User: How does this minibinder sit on its target, a bacterial MaoC-like domain-containing protein?

Target: MRDLSRDPVPQPGDVIHQPGHPLDGFVVVSVYTRAQAIADGVIVDATGGDLAAISAQHFPGVHVAMTAAVAALIQKAVDHPDHGNDWKGVWHDVLWMSRVAPVKSFPGGRLFKVIITGTGRRRLHTLKLQIHPGDKGEPCATVMLPEED

Starting design: RLFLPPRASGFPQVVLEAKLPPEAIVRALADYARLEGYSDAEIERVRRRTRAQPGLERGRVNLAVVLR

Structure prediction before any mutation:
Amino acid sequence: MRDLSRDPVPQPGDVIHQPGHPLDGFVVVSVYTRAQAIADGVIVDATGGDLAAISAQHFPGVHVAMTAAVAALIQKAVDHPDHGNDWKGVWHDVLWMSRVAPVKSFPGGRLFKVIITGTGRRRLHTLKLQIHPGDKGEPCATVMLPEED
Amino acid sequence: RLFLPPRASGFPQVVLEAKLPPEAIVRALADYARLEGYSDAEIERVRRRTRAQPGLERGRVNLAVVLR
Repeated sequence: MRDLSRDPVPQPGDVIHQPGHPLDGFVVVSVYTRAQAIADGVIVDATGGDLAAISAQHFPGVHVAMTAAVAALIQKAVDHPDHGNDWKGVWHDVLWMSRVAPVKSFPGGRLFKVIITGTGRRRLHTLKLQIHPGDKGEPCATVMLPEED
Repeated sequence: RLFLPPRASGFPQVVLEAKLPPEAIVRALADYARLEGYSDAEIERVRRRTRAQPGLERGRVNLAVVLR
């Protein structure tokens, strides 16, 4: 019995059987899910753990994450001895600015600027927020560098 | 319908294979993007990304990468 609240994930070996479709006859040869990417550290989950309350405050009911590159940027700020940054404070600032001060919007996303001290000579950063479905169609929000897709 | 959302983040990454020449695969991905409502500029980006796929000579494309 299919669960209509969950989109199927294809399996290696599956063949697209849809006459007239542009991809008819293509074969799925590998699948790498968002869940696997989180487990591998390619993206960093912020829905759970120490950042959960902040993520839920800004995006209730949404799976929130950041790319490894964004996590590295925040960690650099937190590691800086002179600016008093902590993960929760910086993550709050990032999510707040993503919501209230977009500099460019497009379907499913926006660019925004945020000040993060202790990150080198440049403290004003442009980041990208994408709102998108996850592996099972659930609402997700992912923060990334503007050049990441 | 494929499960992969056409303008989603980079996940899930789904690698497809077809026994077709590279330009036929490029055309197929461009046609799929058109079916999914991509603009002409976005479709040209899909063509460019598909041509750049490292597995294209083996008939392989990462759907998530080319459709982002």

Model: Binder residues 13 to 17 form a strand that makes backbone hydrogen bonds with target Val27, Val29, Ser30 and Tyr32. The binder's first helix covers target His21, Pro22, Leu23 and Phe26. All structures and outcomes here come from prediction, with no binding measured.

User: What does F11E do?

Model: Binder Phe11, in the loop before the strand, packs against target Tyr32, Thr33, Arg34, Ala37 and Ile43. With the edit, predicted binding is stronger. The pose shifts: Glu11 lies against target His132, and the binder's Gly10 backbone bonds to target Arg34. A polar residue may let the loop settle more favorably. This becomes the best design so far.

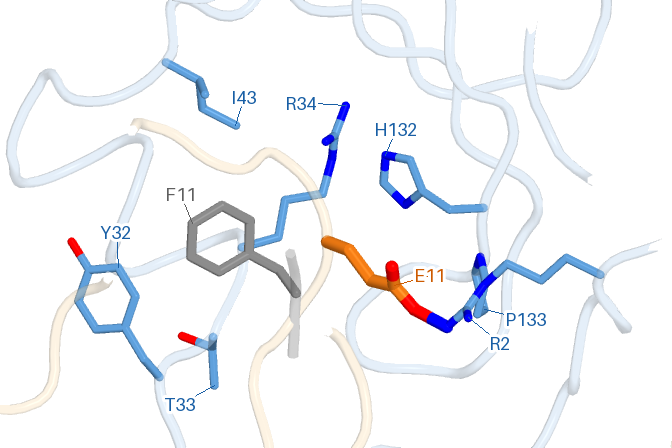
F11E near target Tyr32, Arg34 and His132, with the old side chain gray, the new one orange and target residues blue. Here and below, any dashes link polar atoms that lie close in one sampled model; the text goes by what most predictions agree on, which may be fewer bonds.

User: What about E11D with A28V?

Model: Binder Glu11 touches target His132, and binder Ala28 touches target Phe26. The calculation disfavors the pair. Asp11 keeps its contact and Val28 adds target Pro22, but binder Ile25 and Leu29 leave Phe26. The branched valine may displace the helix, though the shorter acid could also matter.

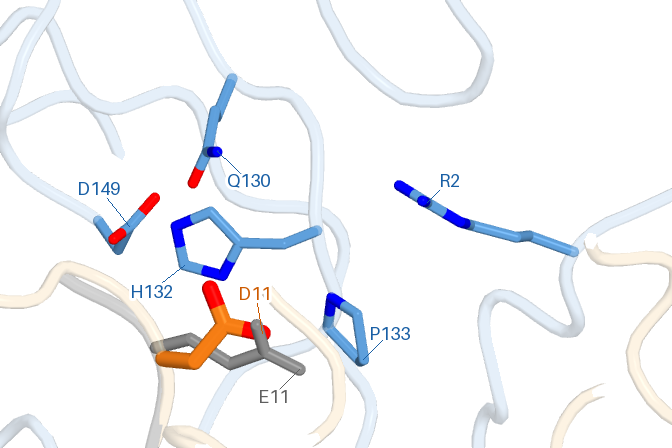
E11D near target Gln130, His132 and Pro133.

User: And S9N with Q13H?

Model: Binder Ser9 hydrogen-bonds to the backbone of target Asp149, and binder Gln13 pairs with the backbone of target Tyr32. The modelled interaction gets much weaker. Asn9 adds bonds to target Arg34, Gln130 and Thr142, and His13 keeps the pairing, while contacts with target Arg2 and Val9 disappear. Extra hydrogen bonds don't guarantee a better design.

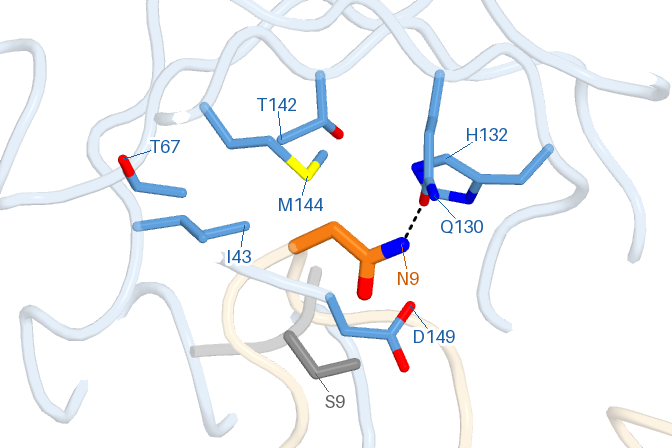
S9N near target Gln130, Thr142 and Asp149.

User: How do P6Y, R7K and L16W fare together?

Model: Binder Pro6 and Arg7 have no stable partners, while binder Leu16 rests on target Phe26 and Val28. The predicted effect is positive. Tyr6 reaches target Val42, Lys7 grazes Val42 and Asp149, and Trp16 spreads over target Pro10, Ile16, Phe26, Val27 and Val28. Broader hydrophobic coverage may help, but no edit is isolated. All three carry forward.

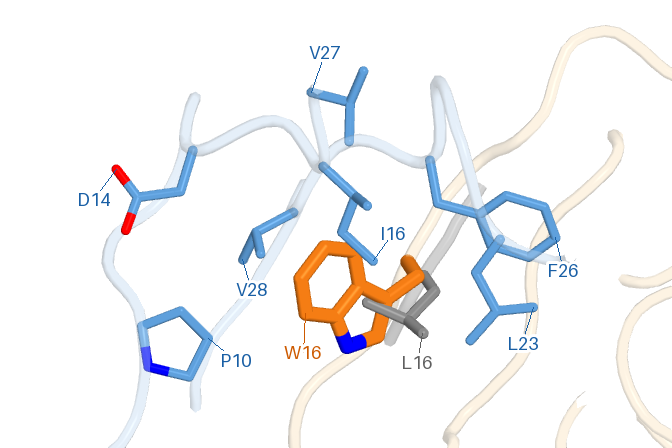
L16W among target Pro10, Ile16, Phe26 and Val28.

User: What happens with Q13G?

Model: Binder Gln13 bonds to target Tyr32 through the backbone. This candidate is strongly disfavored by the calculation. Gly13 keeps that bond, so the contacts don't explain the drop. Glycine's flexibility may make the strand costlier to hold in place.

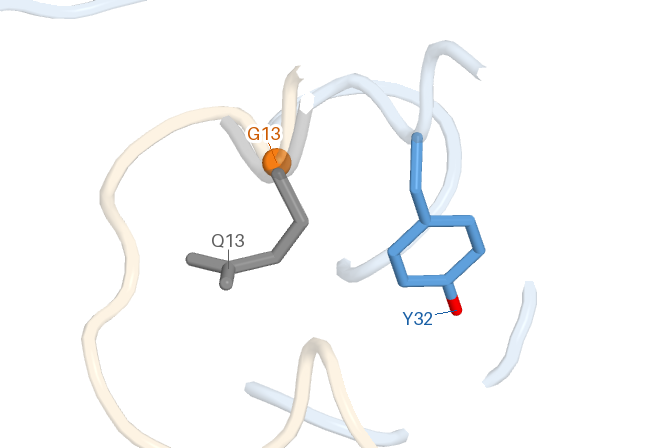
Q13G beside target Tyr32.

User: What about A18F, D31I and Y32F?

Model: Binder Ala18 touches target Phe26, binder Asp31 touches target Pro22, and binder Tyr32 covers target His21, Pro22 and Leu23. Predicted binding is far weaker. Ile31 and Phe32 keep the same partners, and Phe18 adds target Asp24 and Gly25. Bulk at 18 or lost polar groups on the helix could be responsible.

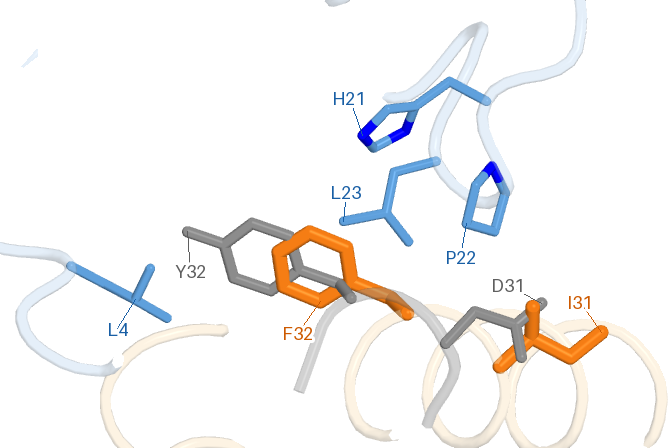
Y32F and D31I near target His21, Pro22 and Leu23.

User: And Y6P with W16V?

Model: Binder Tyr6 contacts target Val42, and binder Trp16 spans the patch around target Phe26. The predicted effect is about neutral, so the best design so far stays. Pro6 meets target Tyr32. Val16 gives up target Pro10 and Ile16, but binder Leu20 and Leu29 return to Phe26. That repacking may compensate, and neither aromatic residue appears indispensable.

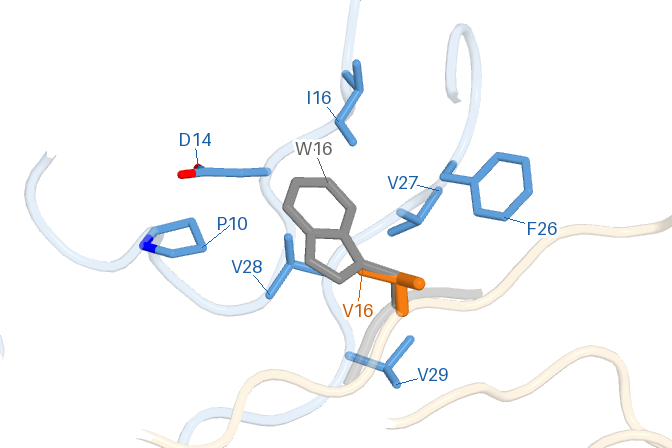
W16V near target Phe26, Val27 and Val28.

User: What do Y6F, Y32I and L63F do?

Model: Binder Tyr6 sits on target Val42, binder Tyr32 covers target His21 through Leu23, and binder Leu63 only brushes Leu23. The modelled interaction gets weaker. Phe6 loses Val42, Ile32 keeps its partners, and Phe63 packs against target Leu23 and Phe26 as binder Leu29 leaves Leu23. The new ring may simply displace existing packing, though either tyrosine could be missed.

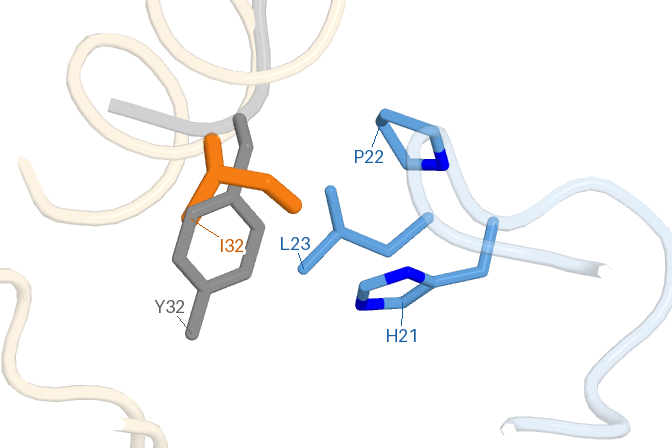
Y32I near target His21, Pro22 and Leu23, with the old binder laid onto the new pose.

User: How about K7E, A28L and R68A?

Model: Binder Lys7 grazes target Val42 and Asp149, binder Ala28 touches target Phe26, and binder Arg68 forms a salt bridge with Asp149. The predicted effect is strongly negative. Ala68 loses the bridge, and Glu7 puts an acid near Asp149. Leu28 reaches target Pro22, which binder Asp31 leaves. Both charge mismatch and helix crowding are plausible.

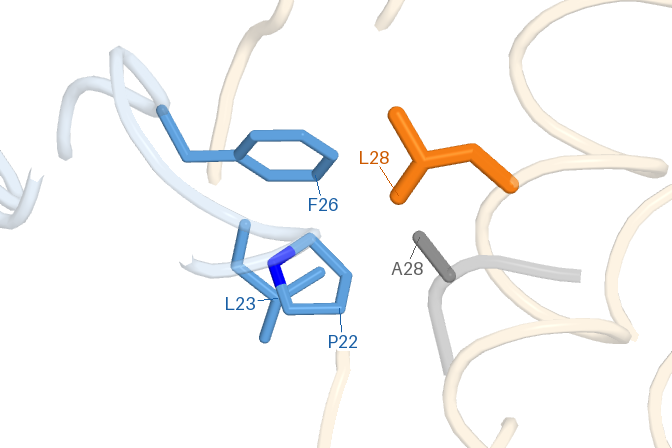
A28L near target Pro22, Leu23 and Phe26.

User: And Y6H with R60N?

Model: Binder Tyr6 lies against target Val42, and binder Arg60 against target Val29. The calculation heavily disfavors this candidate. It yields no reliable placement of the binder, so new contacts can't be read and the cause stays uncertain.

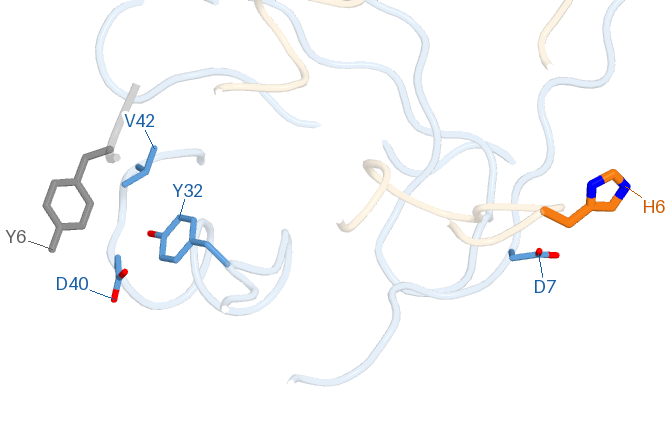
Y6H near target Tyr32, Asp40 and Val42, with the variant laid onto the earlier design's pose.

User: What about A18F with R68K?

Model: Binder Ala18 touches target Phe26, and binder Arg68 pairs with target Asp149. Predicted binding comes out much weaker. Phe18 again contacts target Asp24, Gly25 and Phe26, while Lys68 only skims target Gln130 and Asp149, losing the bridge despite its charge. Both changes echo earlier setbacks, but neither appears alone.

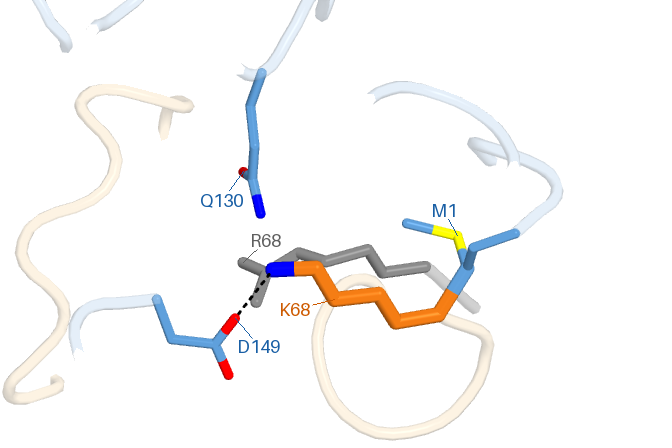
R68K near target Gln130 and Asp149.

User: What comes of E11R, Q13H and L35F?

Model: Binder Glu11 meets target His132, binder Gln13 pairs with target Tyr32, and binder Leu35 packs against target Pro22. Together the edits are disfavored by the calculation. Arg11 keeps His132 and bonds to target Gln130, and His13 holds the backbone pairing, but Phe35 finds no lasting partner. Lost packing on Pro22 may contribute, as may the charge reversal.

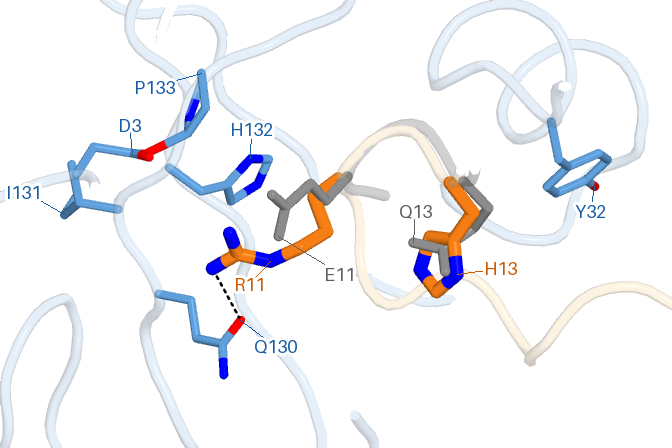
E11R and Q13H near target Tyr32, Gln130 and His132.

User: And F3N with V65D?

Model: Neither binder Phe3 nor Val65 has a steady target contact. The modelled interaction gets stronger. The new residues have none either, but the loop rearranges: binder Lys7 and Ala8 engage target Asp149, and Ser9 leaves Asp149 and takes over from Gly10 in bonding to target Arg34. The benefit seems indirect, perhaps through the binder's own shape. Both edits join the best design so far.

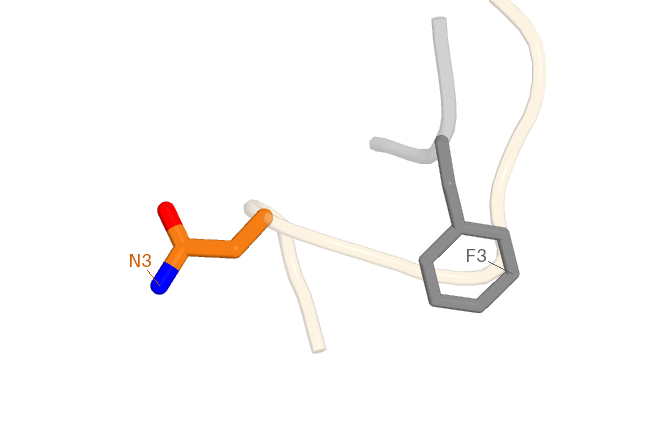
F3N, with the old binder laid onto the new pose and no target residue near enough to draw.

User: What does V14Y do?

Model: Binder Val14 nestles against target Pro10 and Val28. Predicted binding weakens sharply. Tyr14 contacts target Val9, Pro10 and Val31 but loses Val28, and binder Pro12 comes off target Val9 and Asp135. The ring is probably too large for this spot.

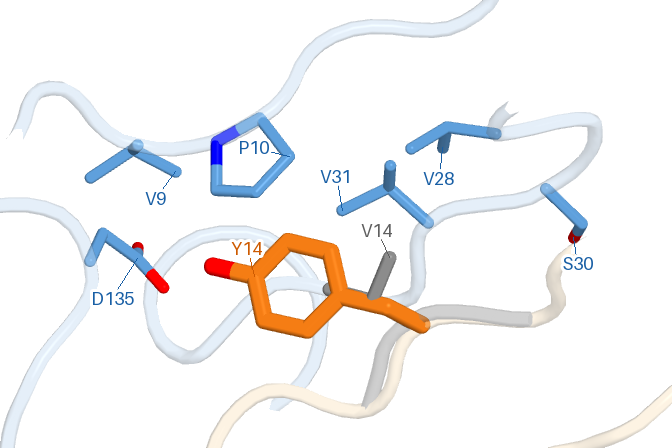
V14Y among target Val9, Pro10, Val28 and Val31.

User: And E11P?

Model: Binder Glu11 rests against target His132. Here the predicted effect is negative. Pro11 hardly reaches His132, binder Tyr6 loses target Val42, and binder Ala8 loses target Glu148 and Asp149. Proline's restricted backbone likely distorts the loop.

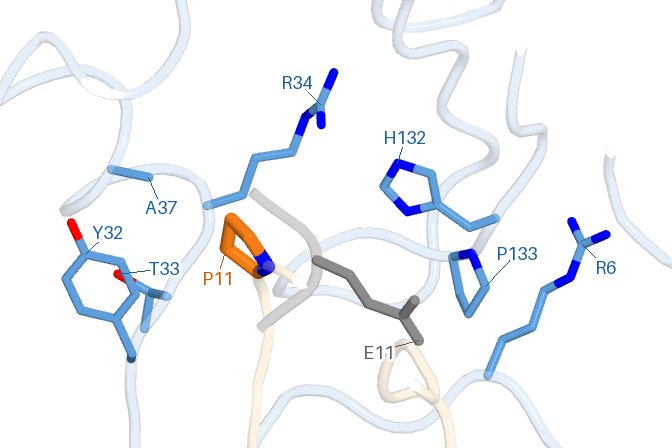
E11P near target Arg34, His132 and Pro133.

User: How does D31E fare?

Model: Binder Asp31 touches target Pro22. Predicted binding is essentially unchanged, and the edit isn't kept. Glu31 holds the same contact, although binder Ala8 loses its bond to target Asp149. The position seems to accept either acid.

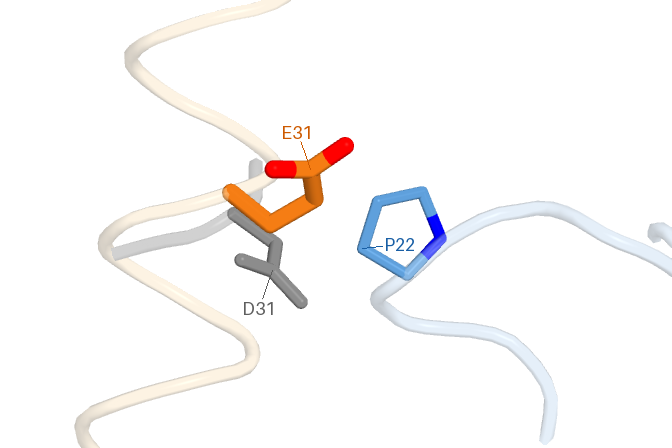
D31E beside target Pro22.

User: What about A8N with W16M?

Model: Binder Ala8 packs against target Glu148 and bonds through its backbone to Asp149, while binder Trp16 covers target Ile16 and Phe26 through Val28. The modelled interaction weakens. Asn8 adds a hydrogen bond to Glu148, but Met16 loses Val28, and binder Tyr6 leaves target Tyr32 and Val42. Lost packing may outweigh the polar gains.

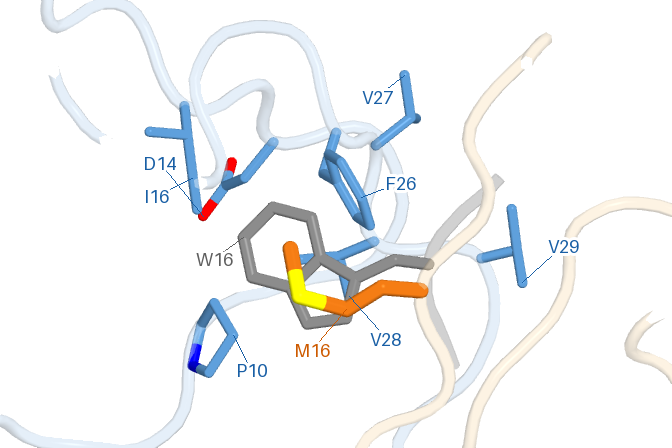
W16M near target Ile16, Phe26 and Val28.

User: And A8P with W16V?

Model: Binder Ala8 holds target Glu148 and Asp149, and binder Trp16 lies across target Ile16 and Phe26 through Val28. The calculation strongly disfavors the pair. Val16 loses Ile16, Pro8 makes no stable contact, and binder Ser9 loses target Arg34 and Thr142. Valine was tolerated in a different background, so suspicion falls on proline, which stiffens the loop and cannot donate a backbone hydrogen bond.

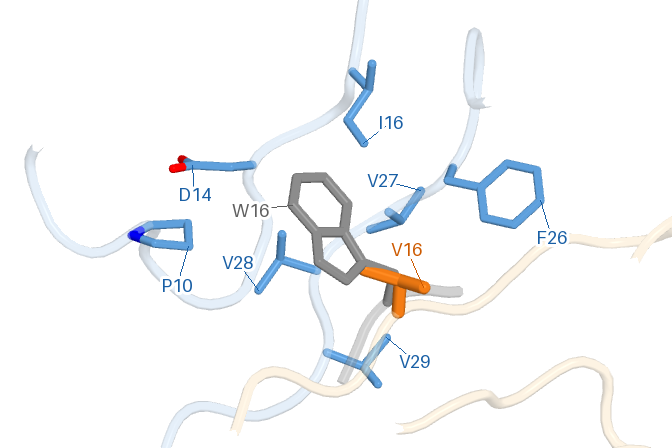
W16V near target Ile16, Phe26, Val27 and Val28.

User: Which design comes out best overall?

Model: The one carrying F3N, P6Y, R7K, F11E, L16W and V65D. Its predicted binding is far stronger than the starting design's, and its interface is modelled with confidence.

Final design: RLNLPYKASGEPQVVWEAKLPPEAIVRALADYARLEGYSDAEIERVRRRTRAQPGLERGRVNLADVLR

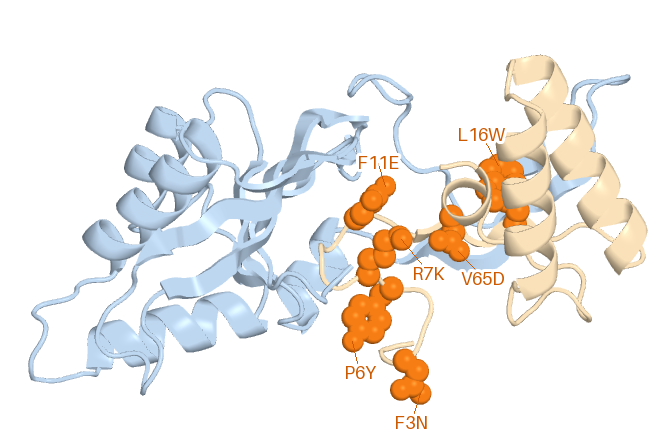
The whole final complex, with the target pale blue, the binder pale orange and side chains that differ from the start as orange spheres.

User: So what does this target want from a binder?

Model: The predictions favor a strand at binder positions 13 to 17, paired with the target's Val27 to Tyr32 stretch. They favor glutamine over glycine at 13, compact valine over tyrosine at 14, and a hydrophobic residue at 16 that covers target Phe26 and Val28.

In the preceding loop, they favor glutamate at 11 beside target His132, with small Ala8 and Ser9 offering backbone bonds to target Asp149, Arg34 and Thr142. Binder Leu29, Tyr32 and Leu35 supply packing around target Pro22 and Leu23, with either acid accepted at 31. Polar residues at binder positions 3 and 65 are favored as a pair.

The clearest edits to avoid are Q13G, V14Y and E11P. Proline at binder position 8, extra bulk at 18 or 28, and replacing binder Arg60 or Arg68 also look unfavorable, though that evidence comes only from combined edits.